# Design Review: A Minibinder for the Phage Head Completion Protein

The target is the phage head completion protein from Sphingobacterium, possibly one domain of it.

Target sequence: MISANRLNERINVLRATEVELPDGSISKTWTMLHSPFCEVEEKDASIDVIASQDNIGQVAIFTMRYNPEVFYHIGDRIEWRGRNFKIHSFNVDSLRTKTVIIARMHNETTQM

Starting design, a 73-residue minibinder: SEYERARYLARNQFSVHVILWILDNPGATLEEIDEKAKEAAREAMEDNGLAGDEDVFRMLMRQKDVVLDFLAN

Computed backbone of the complex, before any changes:
């Protein structure tokens, strides 16, 4: 069981949707699914068998309370402290008390 | 389908467990990662009602390569 005082970060979880504009054109928008409190662990590990370049991609582990009404999807976006992460995988523990999400930060922004 | 959902959940559980283990064991060899992947695959199958499904086991062992690629990029 993760204690509430370790869940001290707020994040936004978003999913891309396509929206038809009034003029008939299609735009892609990000809709917020959930904004949970979580514990965030950033990993900047040098892994011996993986020949990463000097730009060690930021992998982050987001741990939050299990919410049975939220379904995460590979490719959903997490916004945290002005940075964007793409969800790679997620798991709910056997006791259904917490959700762990693994995501990688990417530097592309929606500069529109 | 229930079967497709079980496989999806097993794949995600497998990925999380293998990723977390590798991050906690940065000196691990490819052999050690392969053994951990086998263990994680069987656990994910068992936890999701897929024990004994060798097609799922093979799919999860392919997912190991996806995990390694994710960590490299």

Every structure and outcome below is computed; the verdicts on binding reflect how good the interface is predicted to be, and no experiment stands behind them.

## 1. I19V and L71K

The starting design is the current lead. In it, binder Ile19 on helix 1 packs against target His88 and Ile102. Binder Leu71 on helix 3 packs against target Ile47 and Ile50, and its backbone hydrogen-bonds with target Arg104. The first candidate shortens one side chain and charges the other.

Predicted affinity decreases, and the lead stays. Val19 keeps only Ile102, Lys71 has no lasting contact with the target, and the pose shifts, costing binder Tyr8 and Asn12 their contacts with target Phe90. A likely reason is that a charged lysine suits the nonpolar Ile47 and Ile50 poorly, though the two mutations are not separated.

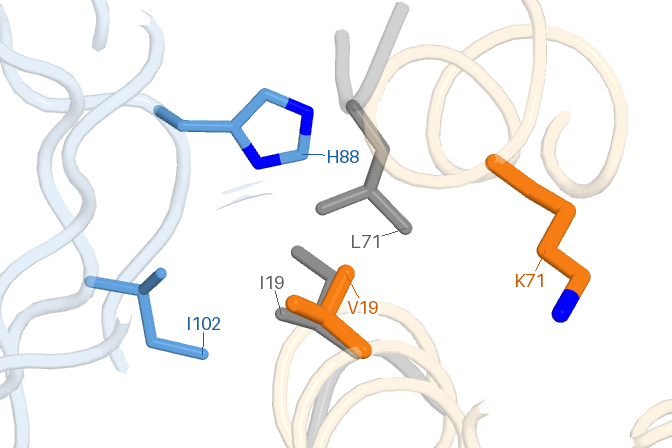
Candidate with I19V and L71K near target His88 and Ile102, with the old binder laid onto the new pose; old side chains are gray, new ones orange and target residues blue. These views use one predicted model apiece and draw its polar contacts as dashes; only those that persist from model to model count as bonds in the text.

## 2. L30H and A72M

Binder Leu30, on helix 2, packs against target Val49. Ala72, near the end of helix 3, only grazes target Ile50, Ser52 and Arg104. This candidate makes position 30 more polar and position 72 much larger.

The modelled interface deteriorates, so the lead is unchanged. His30 still packs against Val49, and Met72 gains packing on Ile50. The contacts therefore do not explain the result; swapping a nonpolar leucine for a more polar histidine beside Val49 may contribute.

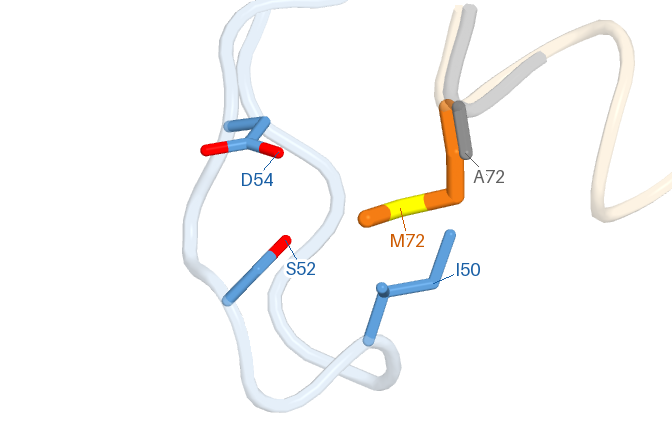
The A72M mutation near target Ile50, Ser52 and Asp54.

## 3. I19Y and F70I

Position 19 returns, this time with a large aromatic residue in place of the isoleucine that packs on target His88 and Ile102. On helix 3, binder Phe70 packs against target Val59, His88, Ile102 and Arg104, and its backbone hydrogen-bonds with Arg104. Isoleucine replaces it.

The pair is predicted to destabilize the complex strongly, and the lead stands. The model no longer places the binder with confidence, so new contacts cannot be read. Losing the aromatic ring at 70 and adding bulk at 19 are both plausible causes.

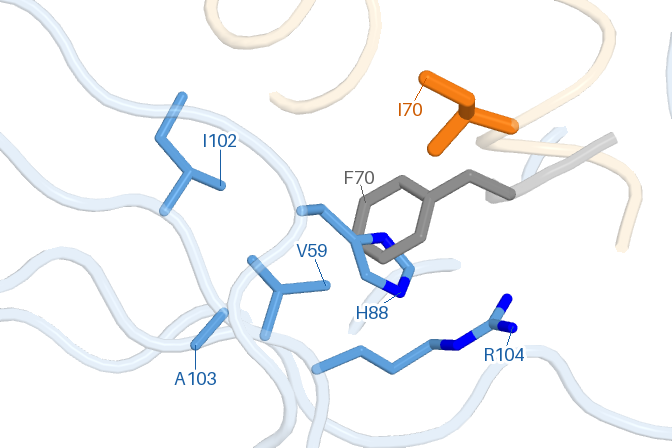
The F70I mutation near target Val59, His88, Ile102, Ala103 and Arg104.

## 4. V16Y and F70W

Binder Val16 sits mid-helix 1 and packs against target Ser89, Phe90, Asn91, Val100 and Ile102. Here it becomes tyrosine, while Phe70, with the contacts just described, becomes tryptophan.

Predicted affinity decreases sharply, and the lead is kept. The binder's position is again too uncertain to give trustworthy contacts. Both new side chains are considerably larger than the old ones, so crowding is a reasonable inference, but the candidate cannot say at which position.

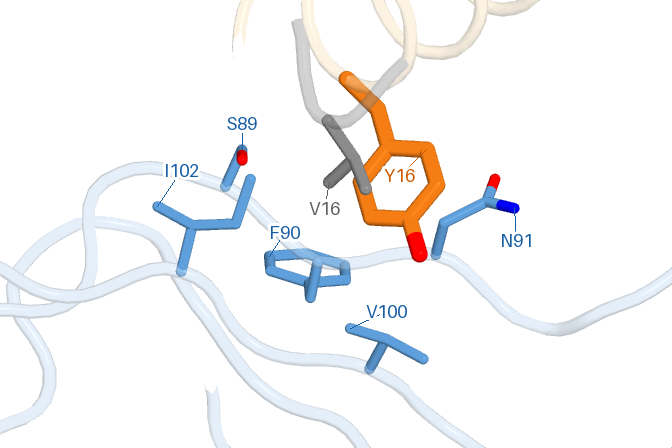
The V16Y mutation near target Ser89, Phe90, Asn91, Val100 and Ile102.

## 5. H17W and F70W

F70W appears again with a different partner. Binder His17, on helix 1, makes only marginal contact with target Asn91, and it too becomes tryptophan.

The modelled interface deteriorates badly, leaving the lead in place. Yet Trp70 keeps all of Phe70's packing and the backbone hydrogen bond to Arg104, and Trp17 still only grazes Asn91. The one listed loss is binder Leu71's packing on target Ile47. That hardly accounts for so large a drop; the extra bulk of two tryptophans may strain the fit.

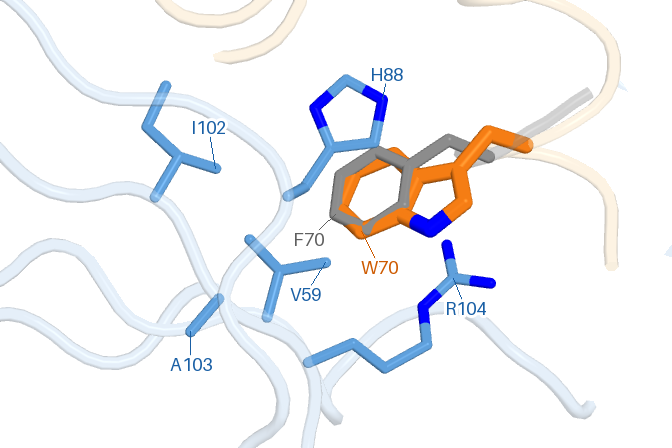
The F70W mutation near target Val59, His88, Ile102, Ala103 and Arg104.

## 6. Y8F and L20F

Binder Tyr8, early in helix 1, packs against target Ile74 and Phe90. Farther along, binder Leu20 packs against target Ile61 and Ile102. Both become phenylalanine: the first loses a hydroxyl, the second gains a ring.

This is predicted to impair binding severely, and the lead remains. No reliable placement emerges, so the contacts are unknown. The larger, rigid ring may not fit where Leu20 sits, but Y8F could equally be involved.

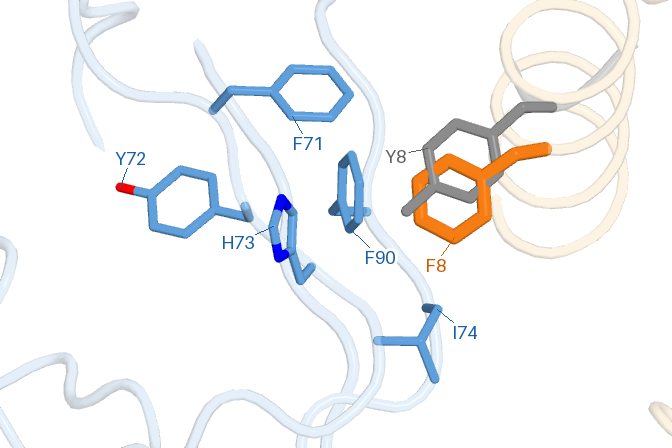
The Y8F mutation near target Phe71, Tyr72, His73, Ile74 and Phe90.

## 7. Y8F and L71Y

Y8F returns, now beside a tyrosine at position 71, where leucine packs against target Ile47 and Ile50 and its backbone hydrogen-bonds with Arg104.

Predicted affinity falls by a large margin; the lead does not change. Tyr71 keeps both isoleucines and adds target Ala45, but its backbone bond to Arg104 is gone. Phe8 has no lasting contact, and binder Asn12 loses its packing on target Ser89 and Phe90 along with its side-chain hydrogen bond to Phe90's backbone. The gain at one end of the interface thus comes with losses at the other, perhaps because the bulkier Tyr71 alters the fit.

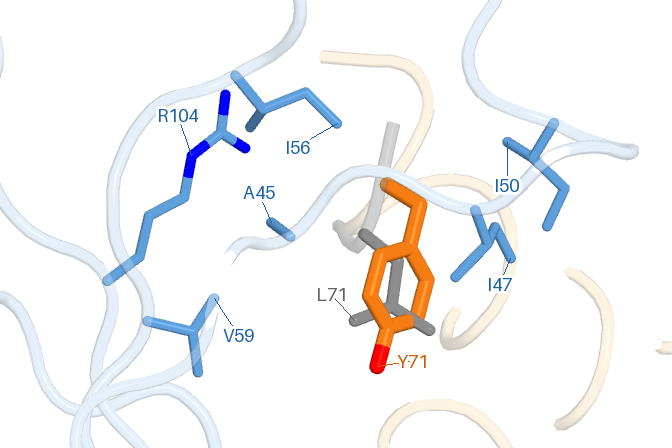
The L71Y mutation near target Ala45, Ile47, Ile50, Ile56, Val59 and Arg104.

## 8. S15I and L23Y

Binder Ser15, on helix 1, barely meets target His88 and Ser89. Binder Leu23, near the end of the same helix, packs against target Lys43. The mutations make the first nonpolar and the second aromatic.

The modelled interface improves, and this candidate becomes the current lead, carrying both mutations forward. Tyr23 holds Lys43 and adds target Ile47 and Val59, while Ile15 touches no more than Ser15 did. Binder Ile33 also gains packing on target Val49, although Tyr8 and Asn12 lose their firm contacts with Phe90. Tyrosine's larger, aromatic side chain probably helps by covering more of the target, but the pair is not separated.

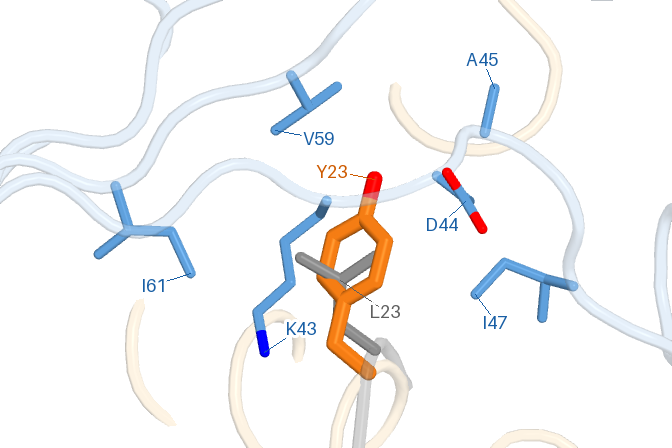
The L23Y mutation near target Lys43, Asp44, Ala45, Ile47, Val59 and Ile61.

## 9. L20K and D24E

In the new lead, binder Leu20 still packs against target Ile61 and Ile102, whereas binder Asp24, also on helix 1, only brushes target Lys43. Lysine replaces the leucine, and glutamate lengthens the acid.

The change is predicted to destabilize the complex strongly, and the lead holds. Its pose is too uncertain to read. A positive charge among nonpolar isoleucines is the likelier problem, since D24E preserves the charge, but that remains an inference.

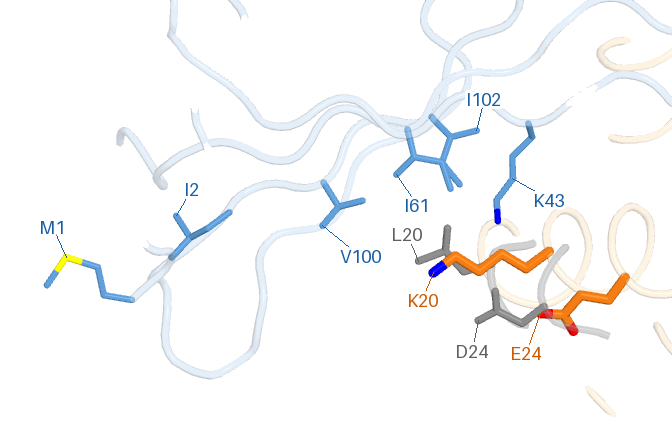
The L20K and D24E mutations near target Met1, Ile2, Lys43, Ile61, Val100 and Ile102.

## 10. Y8W and N12H

Both positions lie early in helix 1 and now have only slight contacts: binder Tyr8 with target Phe90, and binder Asn12 with target Phe90 and Asn91. The candidate enlarges both side chains.

Binding is predicted to be greatly impaired, so the lead persists. The model gives no dependable pose. Weak contacts in the lead do not explain so large a loss; added bulk may be poorly tolerated here.

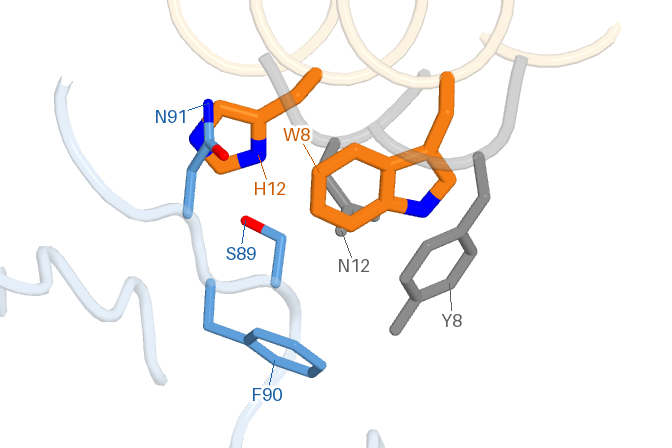
The Y8W and N12H mutations near target Ser89, Phe90 and Asn91.

## 11. Q13K and F70Y

Binder Gln13, on helix 1, packs against target Asn91 and hydrogen-bonds with it through its backbone. It becomes lysine. Phe70, whose contacts are unchanged in this lead, becomes tyrosine, which keeps the ring and adds a hydroxyl.

Predicted affinity drops steeply, and the lead is retained. With no trustworthy placement, the cause stays open: the new charge at 13 or the added polar group at 70 could each matter.

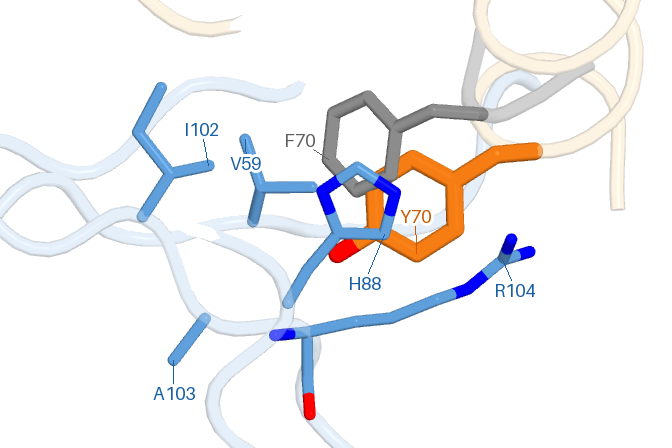
The F70Y mutation, paired with Q13K, near target Val59, His88, Ile102, Ala103 and Arg104.

## 12. V16T and F70Y

F70Y is repeated, now with threonine at position 16. Threonine is close to valine in size but more polar, and the valine it replaces packs on target Ser89, Phe90, Asn91, Val100 and Ile102.

The modelled interface again deteriorates greatly, and the lead stays put. The pose cannot be trusted, so no contacts are compared. Each mutation puts a hydroxyl where the lead has a nonpolar side chain, which is a plausible shared fault.

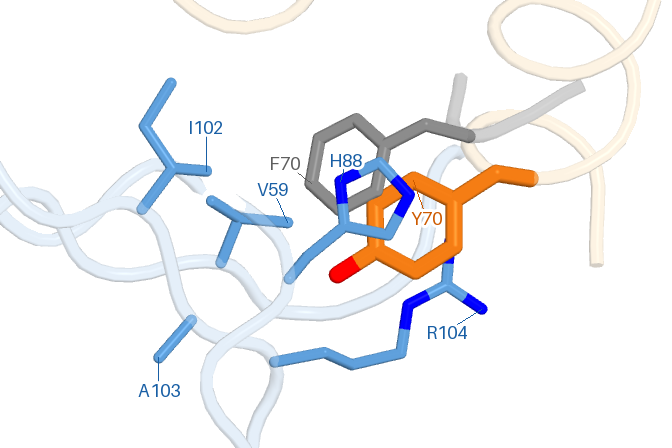
The F70Y mutation, paired with V16T, near target Val59, His88, Ile102, Ala103 and Arg104.

## 13. I22M and N73E

Binder Ile22, on helix 1, packs against target Ile47. Asn73, the binder's last residue, lightly touches target Asn55 and Arg104. Methionine and glutamate take their places.

The candidate is predicted to stabilize the complex, and it becomes the current lead with both mutations carried forward. Met22 keeps the Ile47 packing, while Glu73 forms a salt bridge with Arg104. That pairing of opposite charges is the clearest likely reason, though I22M may contribute.

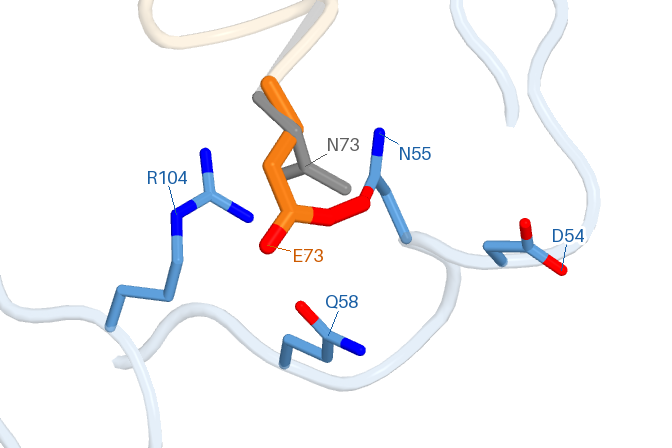
The N73E mutation near target Asp54, Asn55, Gln58 and Arg104.

## 14. V16N and E46K

Binder Val16 keeps its packing on target Ser89, Phe90, Asn91, Val100 and Ile102 in this lead, and now becomes asparagine. Binder Glu46, on helix 2, has no lasting target contact; it becomes lysine.

Predicted affinity decreases by a wide margin, and the lead survives. Asn16 gains hydrogen bonds to Ser89 and to the backbones of Phe90 and Val100, but loses its packing on Val100. Lys46 touches nothing, as before. The added hydrogen bonds may not repay placing a polar group among nonpolar neighbors.

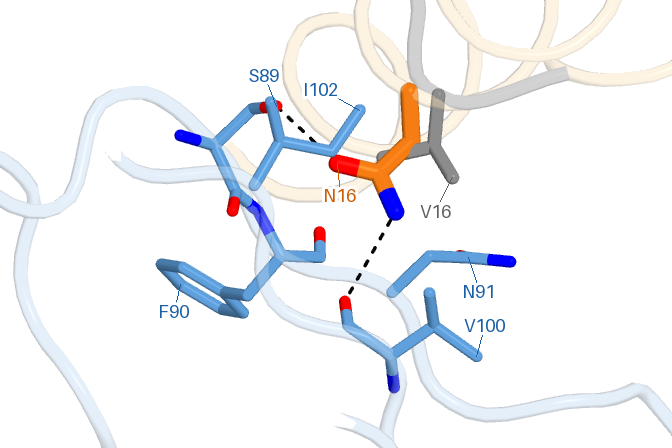
The V16N mutation near target Ser89, Phe90, Asn91, Val100 and Ile102.

## 15. L20R and L71M

Binder Leu20, packed on target Ile61 and Ile102, becomes arginine. Binder Leu71, packed on target Ile47 and Ile50, becomes the more flexible methionine.

The pair is predicted to impair binding severely; the lead is untouched. The binder cannot be placed reliably. Arginine's charge next to two isoleucines is a likely fault, while the effect of L71M stays unresolved.

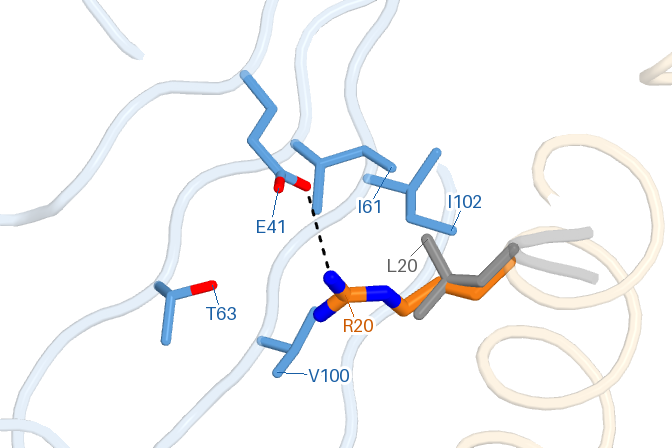
The L20R mutation near target Glu41, Ile61, Thr63, Val100 and Ile102.

## 16. Y23Q and G27Y

Binder Tyr23 packs against target Lys43, Ile47 and Val59. Binder Gly27, in the loop after helix 1, just reaches target Asp48. Glutamine removes the ring at 23, and tyrosine adds one at 27.

The modelled interface worsens dramatically, and the lead is not replaced. Its contacts are too uncertain to interpret. Loss of the aromatic side chain at 23 may matter, as may bulk in place of the loop's glycine.

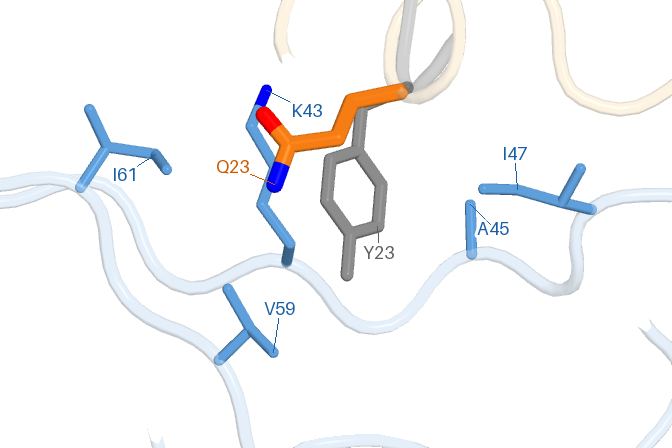
The Y23Q mutation near target Lys43, Ala45, Ile47, Val59 and Ile61, with the variant laid onto the earlier design's pose.

## The final design

The best design is the candidate from trial 13, which carries S15I, I22M, L23Y and N73E. Its predicted affinity is far better than the starting design's, and its modelled interface is confident.

Final sequence: SEYERARYLARNQFIVHVILWMYDNPGATLEEIDEKAKEAAREAMEDNGLAGDEDVFRMLMRQKDVVLDFLAE

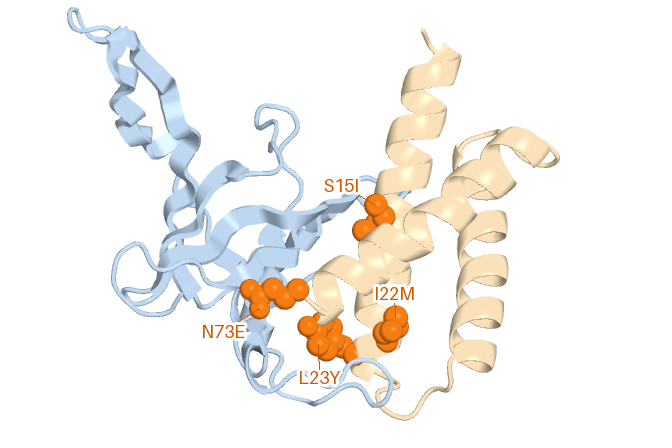
The whole final complex, with the target pale blue, the binder pale orange and the side chains that differ from the start shown as orange spheres.

## What this target wants from a binder

The predictions favor a nonpolar core on helices 1 and 3. Val16 is best left as a compact, nonpolar residue: tyrosine, threonine and asparagine all accompany large losses, and asparagine's partner touches nothing. Leu20 faces target Ile61 and Ile102, where phenylalanine, lysine and arginine all fare badly. Phe70 appears to need its exact size and plain ring, since isoleucine, tryptophan and tyrosine all fail, although always alongside another mutation. Leucine is also favored at 71, and isoleucine at 19, with the same caution.

At the edges, the predictions favor an aromatic Tyr23 over target Lys43, Ile47 and Val59, and an acidic Glu73 opposite target Arg104. Neither is isolated from its partner mutation. Leu30 beside target Val49 is worth keeping, and so are Tyr8, Asn12 and Gln13, though the evidence there is less direct.

What to avoid is charge or added polarity in the nonpolar core, and extra bulk where the fit is already close. New contacts alone are a poor guide: Asn16 and Tyr71 both gain some, yet their candidates are predicted to bind much less well.